Side-chain changes in a minibinder against a Caldilinea VapC family toxin

The target is a type II toxin-antitoxin system VapC family toxin from Caldilinea sp.

Target sequence: MIYLDTSALVAYYVPEPLSDIAQERLLAASAVMVSELAQIEFFSALALRQRLGHLSLSDAQRVATLFASHLAQGLYISLHLSSAVYQQAQMYIRRFDLAVKAPDALHLATAAFAQAPLVTADRQLARNAELLDIPCELLSP

Starting binder sequence: DDDDDDELEEIEKKLEKILKKKGNIDPKKIKRLAKLIYLLSKADDDDEKFDLWIKVVDAEFEIKRN

This is the structural model for those sequences.
């Protein structure tokens, strides 16, 4: 069972160099968790790619519909961000020795509370997970 | 043609290896996913690649549903 951040979701749904690696990891997993934060961030990432002209409106709509359908079918374990997750994320930031932003800290805390390895394409997030002893798998070539 | 069949069989075997840890998977669904991956590997056109990728992602979830 694995927890995906937003970068891993994008790598999976939007064709890019990491898509094959993301596909293999999701295919092998017994269960895949996505937080409510990752879900909103995913749709925001599609909107940004569309605004920048990297993804057509039609293709952004197709990907968004596909992911929404997978959520509706219960194919992901959707995680709520509890008060405890917010408290832990605050503690990660309050170390003041990590380059971690609020969404990153929330992903780290959510993965830790879910007791599932964080799967990410974000190298800085993976380094922060290592420094916090949070199990993490970096999607890389 | 023989090279195409060999490549498709390699994709099927890779998928079976990845998926066998989880018990009984419908062989027809594995064959369909493998065929889509194979067609994607041969696509030249960006619109065709995107269409096939959407189908690959959806077919993967249909396998994991059951």
């Amino acid at each position: 069972m694995i927890y995906l951040d937003t970068s891993a979701l994008v790598a999976y749904y939007v064709p890019e160099p990491l898509s094959d690696i993301a596909q293999e990891r999701l295919l092998a997993a017994s269960a895949v968790m996505v937080s409510e934060l990752a879900q909103i961030e995913f749709f925001s990432a599609l909107a940004l790619r569309q605004r920048l002209g990297h993804l057509s409106l039609s293709d952004a709509q197709r990907v968004a519909t596909l992911f929404a359908s997978h959520l509706a079918q219960g194919l992901y374990i959707s995680l709520h961000l509890s008060s405890a997750v917010y408290q832990q994320a605050q503690m990660y930031i309050r170390r003041f020795d990590l380059a971690v932003k609020a969404p990153d800290a929330l992903h780290l805390a959510t993965a830790a509370f879910a007791q599932a390895p964080l799967v990410t394409a974000d190298r800085q997030l993976a380094r922060n997970a290592e420094l916090l002893d949070i199990p993490c798998e970096l999607l890389s070539p | 043609d023989d090279d195409d069949d060999d490549e498709l069989e390699e994709i099927e075997k890779k998928l079976e290896k990845i998926l066998k840890k989880k018990g009984n998977i419908d062989p027809k669904k594995i064959k369909r996913l493998a065929k889509l991956i194979y067609l994607l590997s041969k696509a030249d056109d960006d619109d065709e690649k995107f269409d096939l990728w959407i189908k690959v992602v959806d077919a993967e979830f249909e396998i994991k549903r059951n």

Every structure and binding outcome described here is a computational prediction, and none comes from an assay.

The starting binder is the current lead, and the first variant changes it by Arg65Leu. Arg65, in the binder's C-terminal tail, lies against the target's Leu75. Computationally, the binder carrying Arg65Leu binds comparably to the current lead, so the change is not kept. The leucine leaves Leu75 and only grazes the target's Gln73, which suggests that the arginine's contact contributes little.

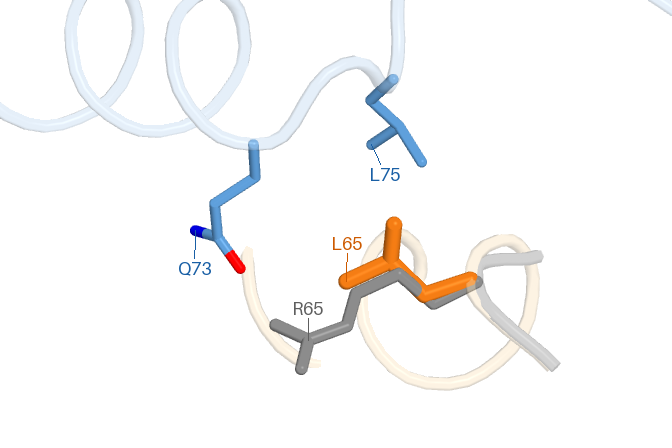
Arg65Leu beside Gln73 and Leu75, with the old side chain in gray, the new one in orange and target residues in blue. Dashes in these pictures mark polar contacts in a single prediction; the discussion ignores those that don't recur across predictions.

Phe61His alters a residue in the binder's third helix that sits among the target's Tyr12, His70, Leu75 and Tyr76. Introduced into the current lead, it produces no net change in predicted binding, and Phe61 stays. Histidine keeps those neighbors and adds hydrogen bonds to Tyr12 and Tyr76. The new bonds may only repay the cost of taking a polar ring out of water.

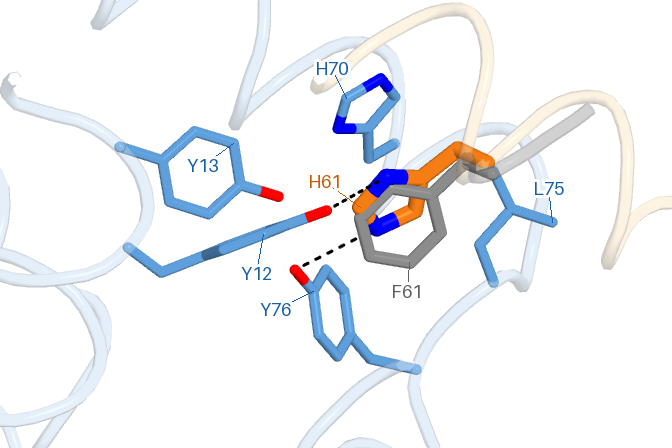
Phe61His with the target's Tyr12, Tyr13, His70, Leu75 and Tyr76.

Val56Glu replaces a third-helix valine that just brushes the target's Gln23. The predicted change in binding is a large decrease, and the variant is dropped. The complex can no longer be modelled with confidence, so there are no new contacts to interpret. One possibility is that valine supports the binder's own fold in a way a charged residue cannot.

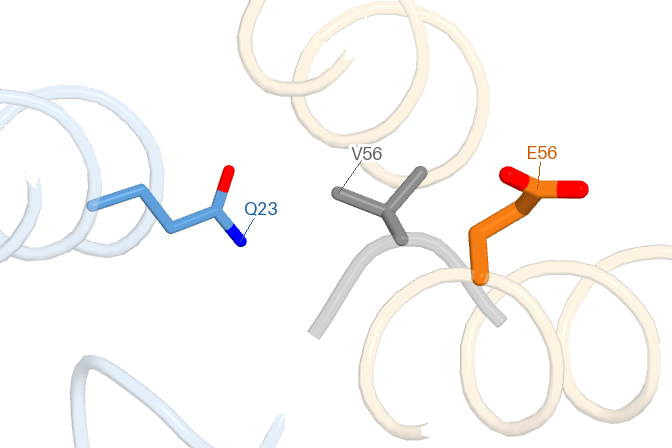
Val56Glu and the target's Gln23.

Phe61Leu returns to the ring lying among the target's Tyr12, His70, Leu75 and Tyr76. Computationally, the binder carrying it compares favorably with the current lead, and it becomes the new lead. Leucine gives up Leu75 but keeps the aromatic neighbors, while the binder's Trp53 shifts from the target's Tyr12 to Tyr13. A smaller, nonplanar hydrophobic side chain may let the helix settle more comfortably here.

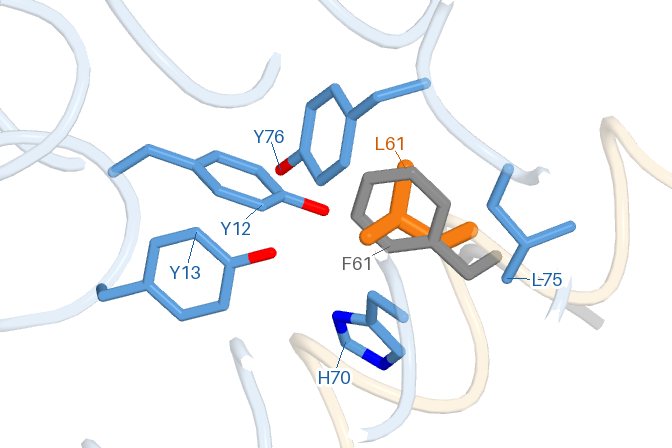
Phe61Leu with the target's Tyr12, Tyr13, His70, Leu75 and Tyr76.

Asp58Glu lengthens a third-helix side chain that rests against the target's Leu66 and hydrogen-bonds to His70. Introduced into the current lead, it produces a large predicted loss in binding and is discarded. Glutamate makes only glancing contact with either residue, and the binder's Ile54 loses the target's Val63. The charge is unchanged, so the extra methylene probably carries the carboxylate out of position for His70.

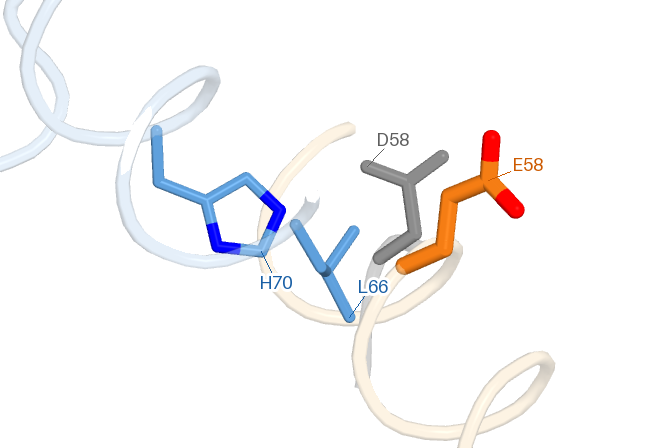
Asp58Glu with the target's Leu66 and His70.

Lys22Glu reverses a charge in the binder's first helix, where the lysine skims the target's Ala29 and Ser30. Predicted binding is about unchanged, and the lead keeps its lysine. Glutamate stays just as loosely associated, along the target's Leu27 to Ser30. Charge seems to matter little at this edge of the interface.

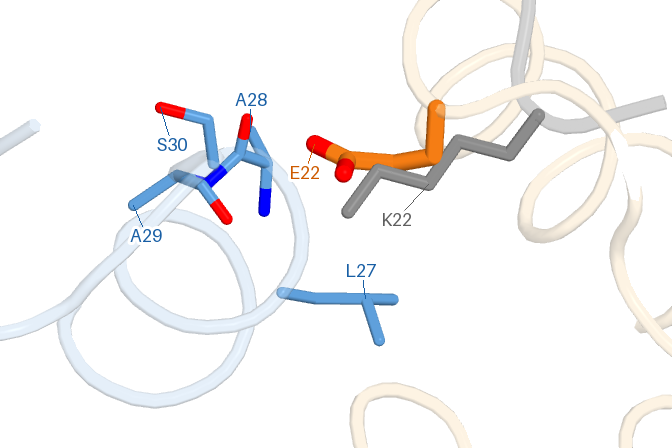
Lys22Glu beside the target's Leu27, Ala28, Ala29 and Ser30.

Ile18Phe changes a first-helix residue that nestles against the target's Glu24, Leu27 and Ala28. Computationally, this binder compares unfavorably with the current lead, so Ile18 stays. The ring keeps Leu27 and Ala28 but loses Glu24, and in the third helix Ile54 parts from the target's Val63. Phenylalanine may be too bulky for this patch, nudging the whole binder.

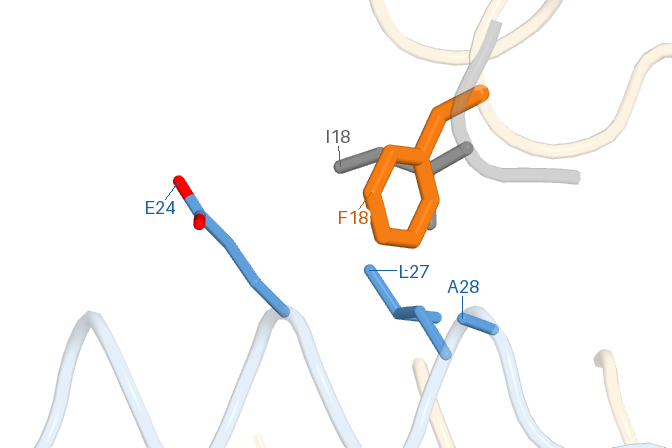
Ile18Phe with the target's Glu24, Leu27 and Ala28.

Ile63Pro falls near the end of the binder's third helix, where isoleucine has only marginal contact with the target's Leu27. In the current lead it produces a large loss in predicted binding and is not carried forward. The proline lies against the target's Leu75 instead, and contacts shift as far away as the binder's Ile18 and Trp53. Proline lacks the amide hydrogen that helical bonding needs, so it likely distorts this end of the helix.

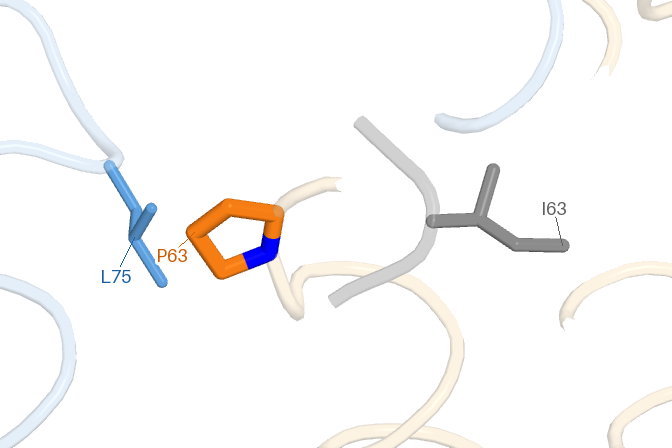
Ile63Pro and the target's Leu75, with the old binder superimposed on the new pose.

Asp58Leu puts a hydrophobic residue in place of the aspartate that meets the target's Leu66 and bonds to His70. The computed effect on binding is a large decrease, and the aspartate is retained. No reliable binding mode emerges for this variant. Leucine might seem a good partner for Leu66, but it cannot hydrogen-bond to His70, and that may be the greater need.

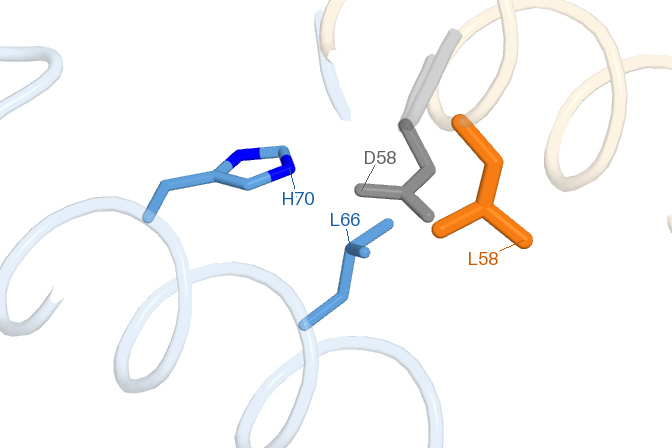
Asp58Leu with the target's Leu66 and His70.

Phe50Leu acts near the start of the binder's third helix, where the ring spans the target's Pro15, Leu55, Asp59 and Val63. Computationally, the binder carrying it binds less well than the current lead and is set aside. Leucine still reaches Pro15 and Asp59 but loses Leu55 and Val63. The substitution that helped at position 61 apparently leaves this hydrophobic site underfilled.

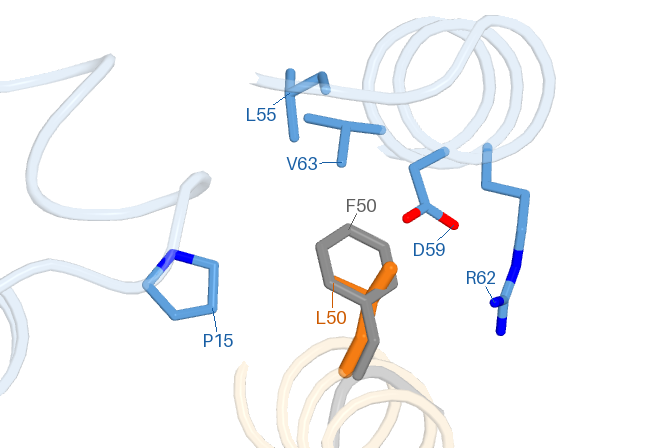
Phe50Leu with the target's Pro15, Leu55, Asp59, Arg62 and Val63.

Val57Met changes a binder residue in the middle of the interface. Its side chain lies against the target's Tyr12, Tyr13 and Leu66, and its backbone hydrogen-bonds to Tyr12. Introduced into the current lead, the change produces a large predicted loss in binding, so Val57 stays. Methionine has the same neighbors, but the backbone bond is gone. The longer side chain probably holds the helix off a surface that valine fits closely.

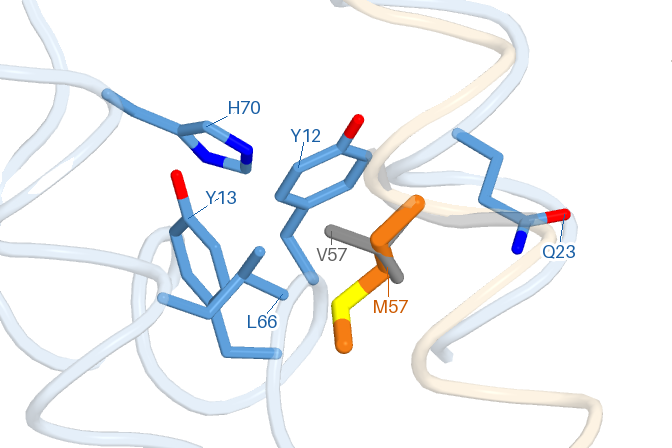
Val57Met with the target's Tyr12, Tyr13, Gln23, Leu66 and His70.

Trp53His replaces a third-helix tryptophan that hydrogen-bonds to the backbone of the target's Tyr13 and covers Tyr13, Val14, Pro15, Ser19 and Gln23. The predicted change in binding is an increase, and this variant becomes the current lead, with Leu61 carried along. Histidine covers much less surface, retaining Pro15, but it bonds to the backbone of both Tyr12 and Tyr13. The binder's Leu61 also gains the target's Leu26. Well-placed polar contacts seem to be worth more here than bulk.

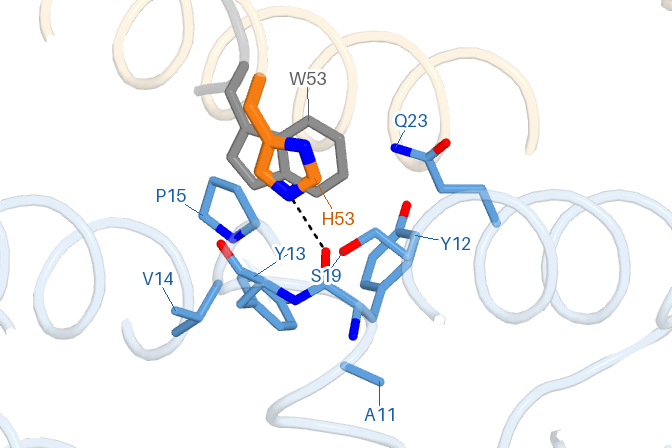
Trp53His with the target's Ala11 to Pro15, Ser19 and Gln23.

Leu61Tyr restores a ring where the binder's leucine now meets the target's Tyr12, Leu26, His70 and Tyr76. Computationally, the binder carrying it compares unfavorably with the current lead, and leucine is kept. Tyrosine holds on to His70 but turns toward Leu75 and Gln73, hydrogen-bonding to the latter. Meanwhile the bonds from the binder's Val57 to Tyr12 and Asp58 to His70 disappear. It appears too large for the site that leucine, phenylalanine and histidine can all occupy.

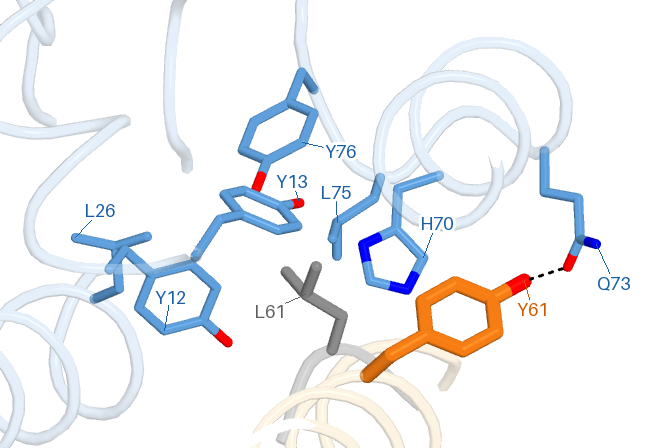
Leu61Tyr with the target's Tyr12, Tyr13, Leu26, His70, Gln73, Leu75 and Tyr76.

Ile18Arg brings a positive charge to the binder position that lies against the target's Glu24, Leu27 and Ala28. Introduced into the current lead, it produces a loss in predicted binding and is dropped. Arginine forms a salt bridge with Glu24 but abandons Leu27 and Ala28. An ion pair at the surface probably cannot make up for the lost hydrophobic fit, and like phenylalanine, arginine covers only part of isoleucine's patch.

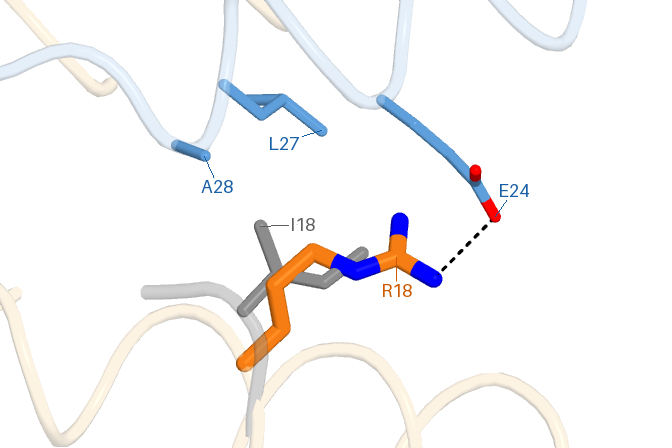
Ile18Arg with the target's Glu24, Leu27 and Ala28.

Lys64Leu replaces a lysine at the end of the binder's third helix that leans on the target's Leu26 and hydrogen-bonds to the backbone of Leu26 and Ala29. Computed binding is essentially unchanged, and the lead stands. Leucine keeps the contact with Leu26 and loses the bonds, while the binder's Lys22 picks up one to the backbone of the target's Leu27. The lysine's bonds may be exposed enough to be worth little, or readily offset.

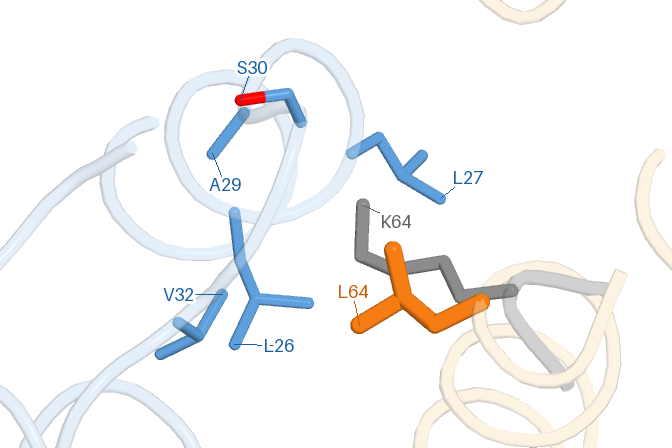
Lys64Leu with the target's Leu26, Leu27, Ala29, Ser30 and Val32.

Asp58Ser shortens the binder side chain that contacts the target's Leu66 and bonds to His70. Computationally, this binder compares unfavorably with the current lead and is not kept. Serine hardly reaches either residue, and the backbone bond from the binder's Val57 to the target's Tyr12 is lost too. Taken with glutamate and leucine, this suggests that the position needs both aspartate's length and its ability to hydrogen-bond.

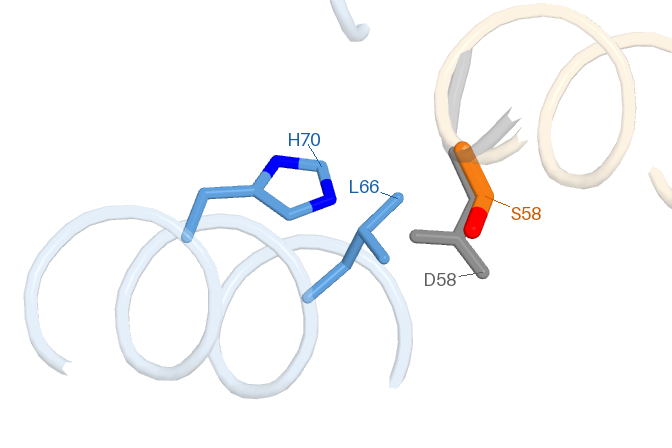
Asp58Ser with the target's Leu66 and His70.

Lys22Arg changes the first-helix lysine, which in the current lead hydrogen-bonds to the backbone of the target's Ala29. It produces no net change in predicted binding, and the lysine remains. Arginine loses that bond and only brushes Ala29 and Ser30. As the glutamate variant also suggested, little seems to depend on this side chain.

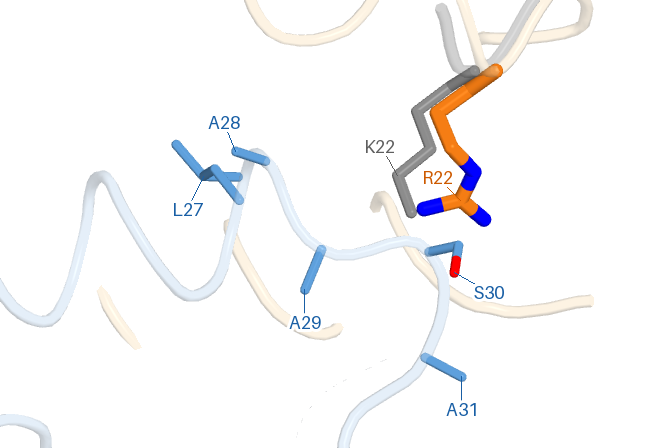
Lys22Arg beside the target's Leu27 to Ala31.

The best design overall carries Phe61Leu and Trp53His. It is predicted to bind far better than the starting binder, and its interface is modelled with confidence.

Final binder sequence: DDDDDDELEEIEKKLEKILKKKGNIDPKKIKRLAKLIYLLSKADDDDEKFDLHIKVVDAELEIKRN

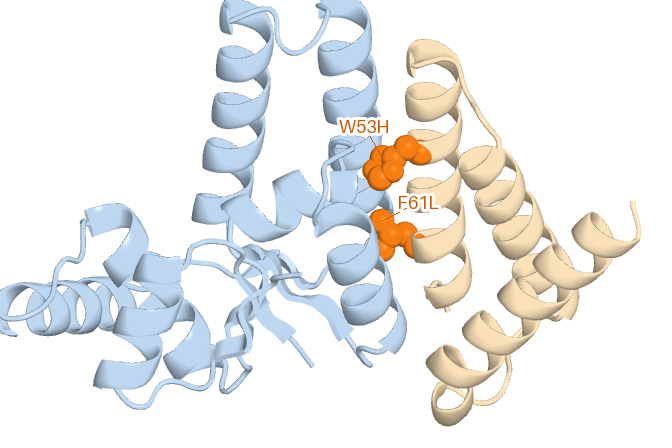
The final complex, with the target in pale blue, the binder in pale orange and the side chains that differ from the start as orange spheres.

For this target, the predictions favor a closely fitted third helix, with each side chain sized to its site. Binder position 50 prefers phenylalanine's broad ring across the target's Pro15, Leu55 and Val63. Position 53 prefers histidine, bonded to the backbone of Tyr12 and Tyr13. Position 57 favors a compact valine against Tyr12, Tyr13 and Leu66, position 58 an aspartate that meets His70, and position 61 a leucine among Tyr12, Leu26, His70 and Tyr76. From the first helix, Ile18 supplies a modestly sized hydrophobic contact with the target's Leu27 and Ala28. The binder's Asp51 salt bridge to Arg62 and Glu60 hydrogen bond to Tyr12 are present in both the starting and final models, but neither residue is varied.

Binder positions 22, 64 and 65 tolerate the changes tried, without predicted gain. The predictions argue against larger side chains at 18 and 57, tyrosine at 61, leucine at 50, and exchanging Asp58 for a longer, shorter or nonpolar residue. They also disfavor glutamate at 56 and proline at 63, although the original residues there scarcely contact the target. A new hydrogen bond or salt bridge brings no predicted benefit at 18 or 61 when it costs the close hydrophobic fit.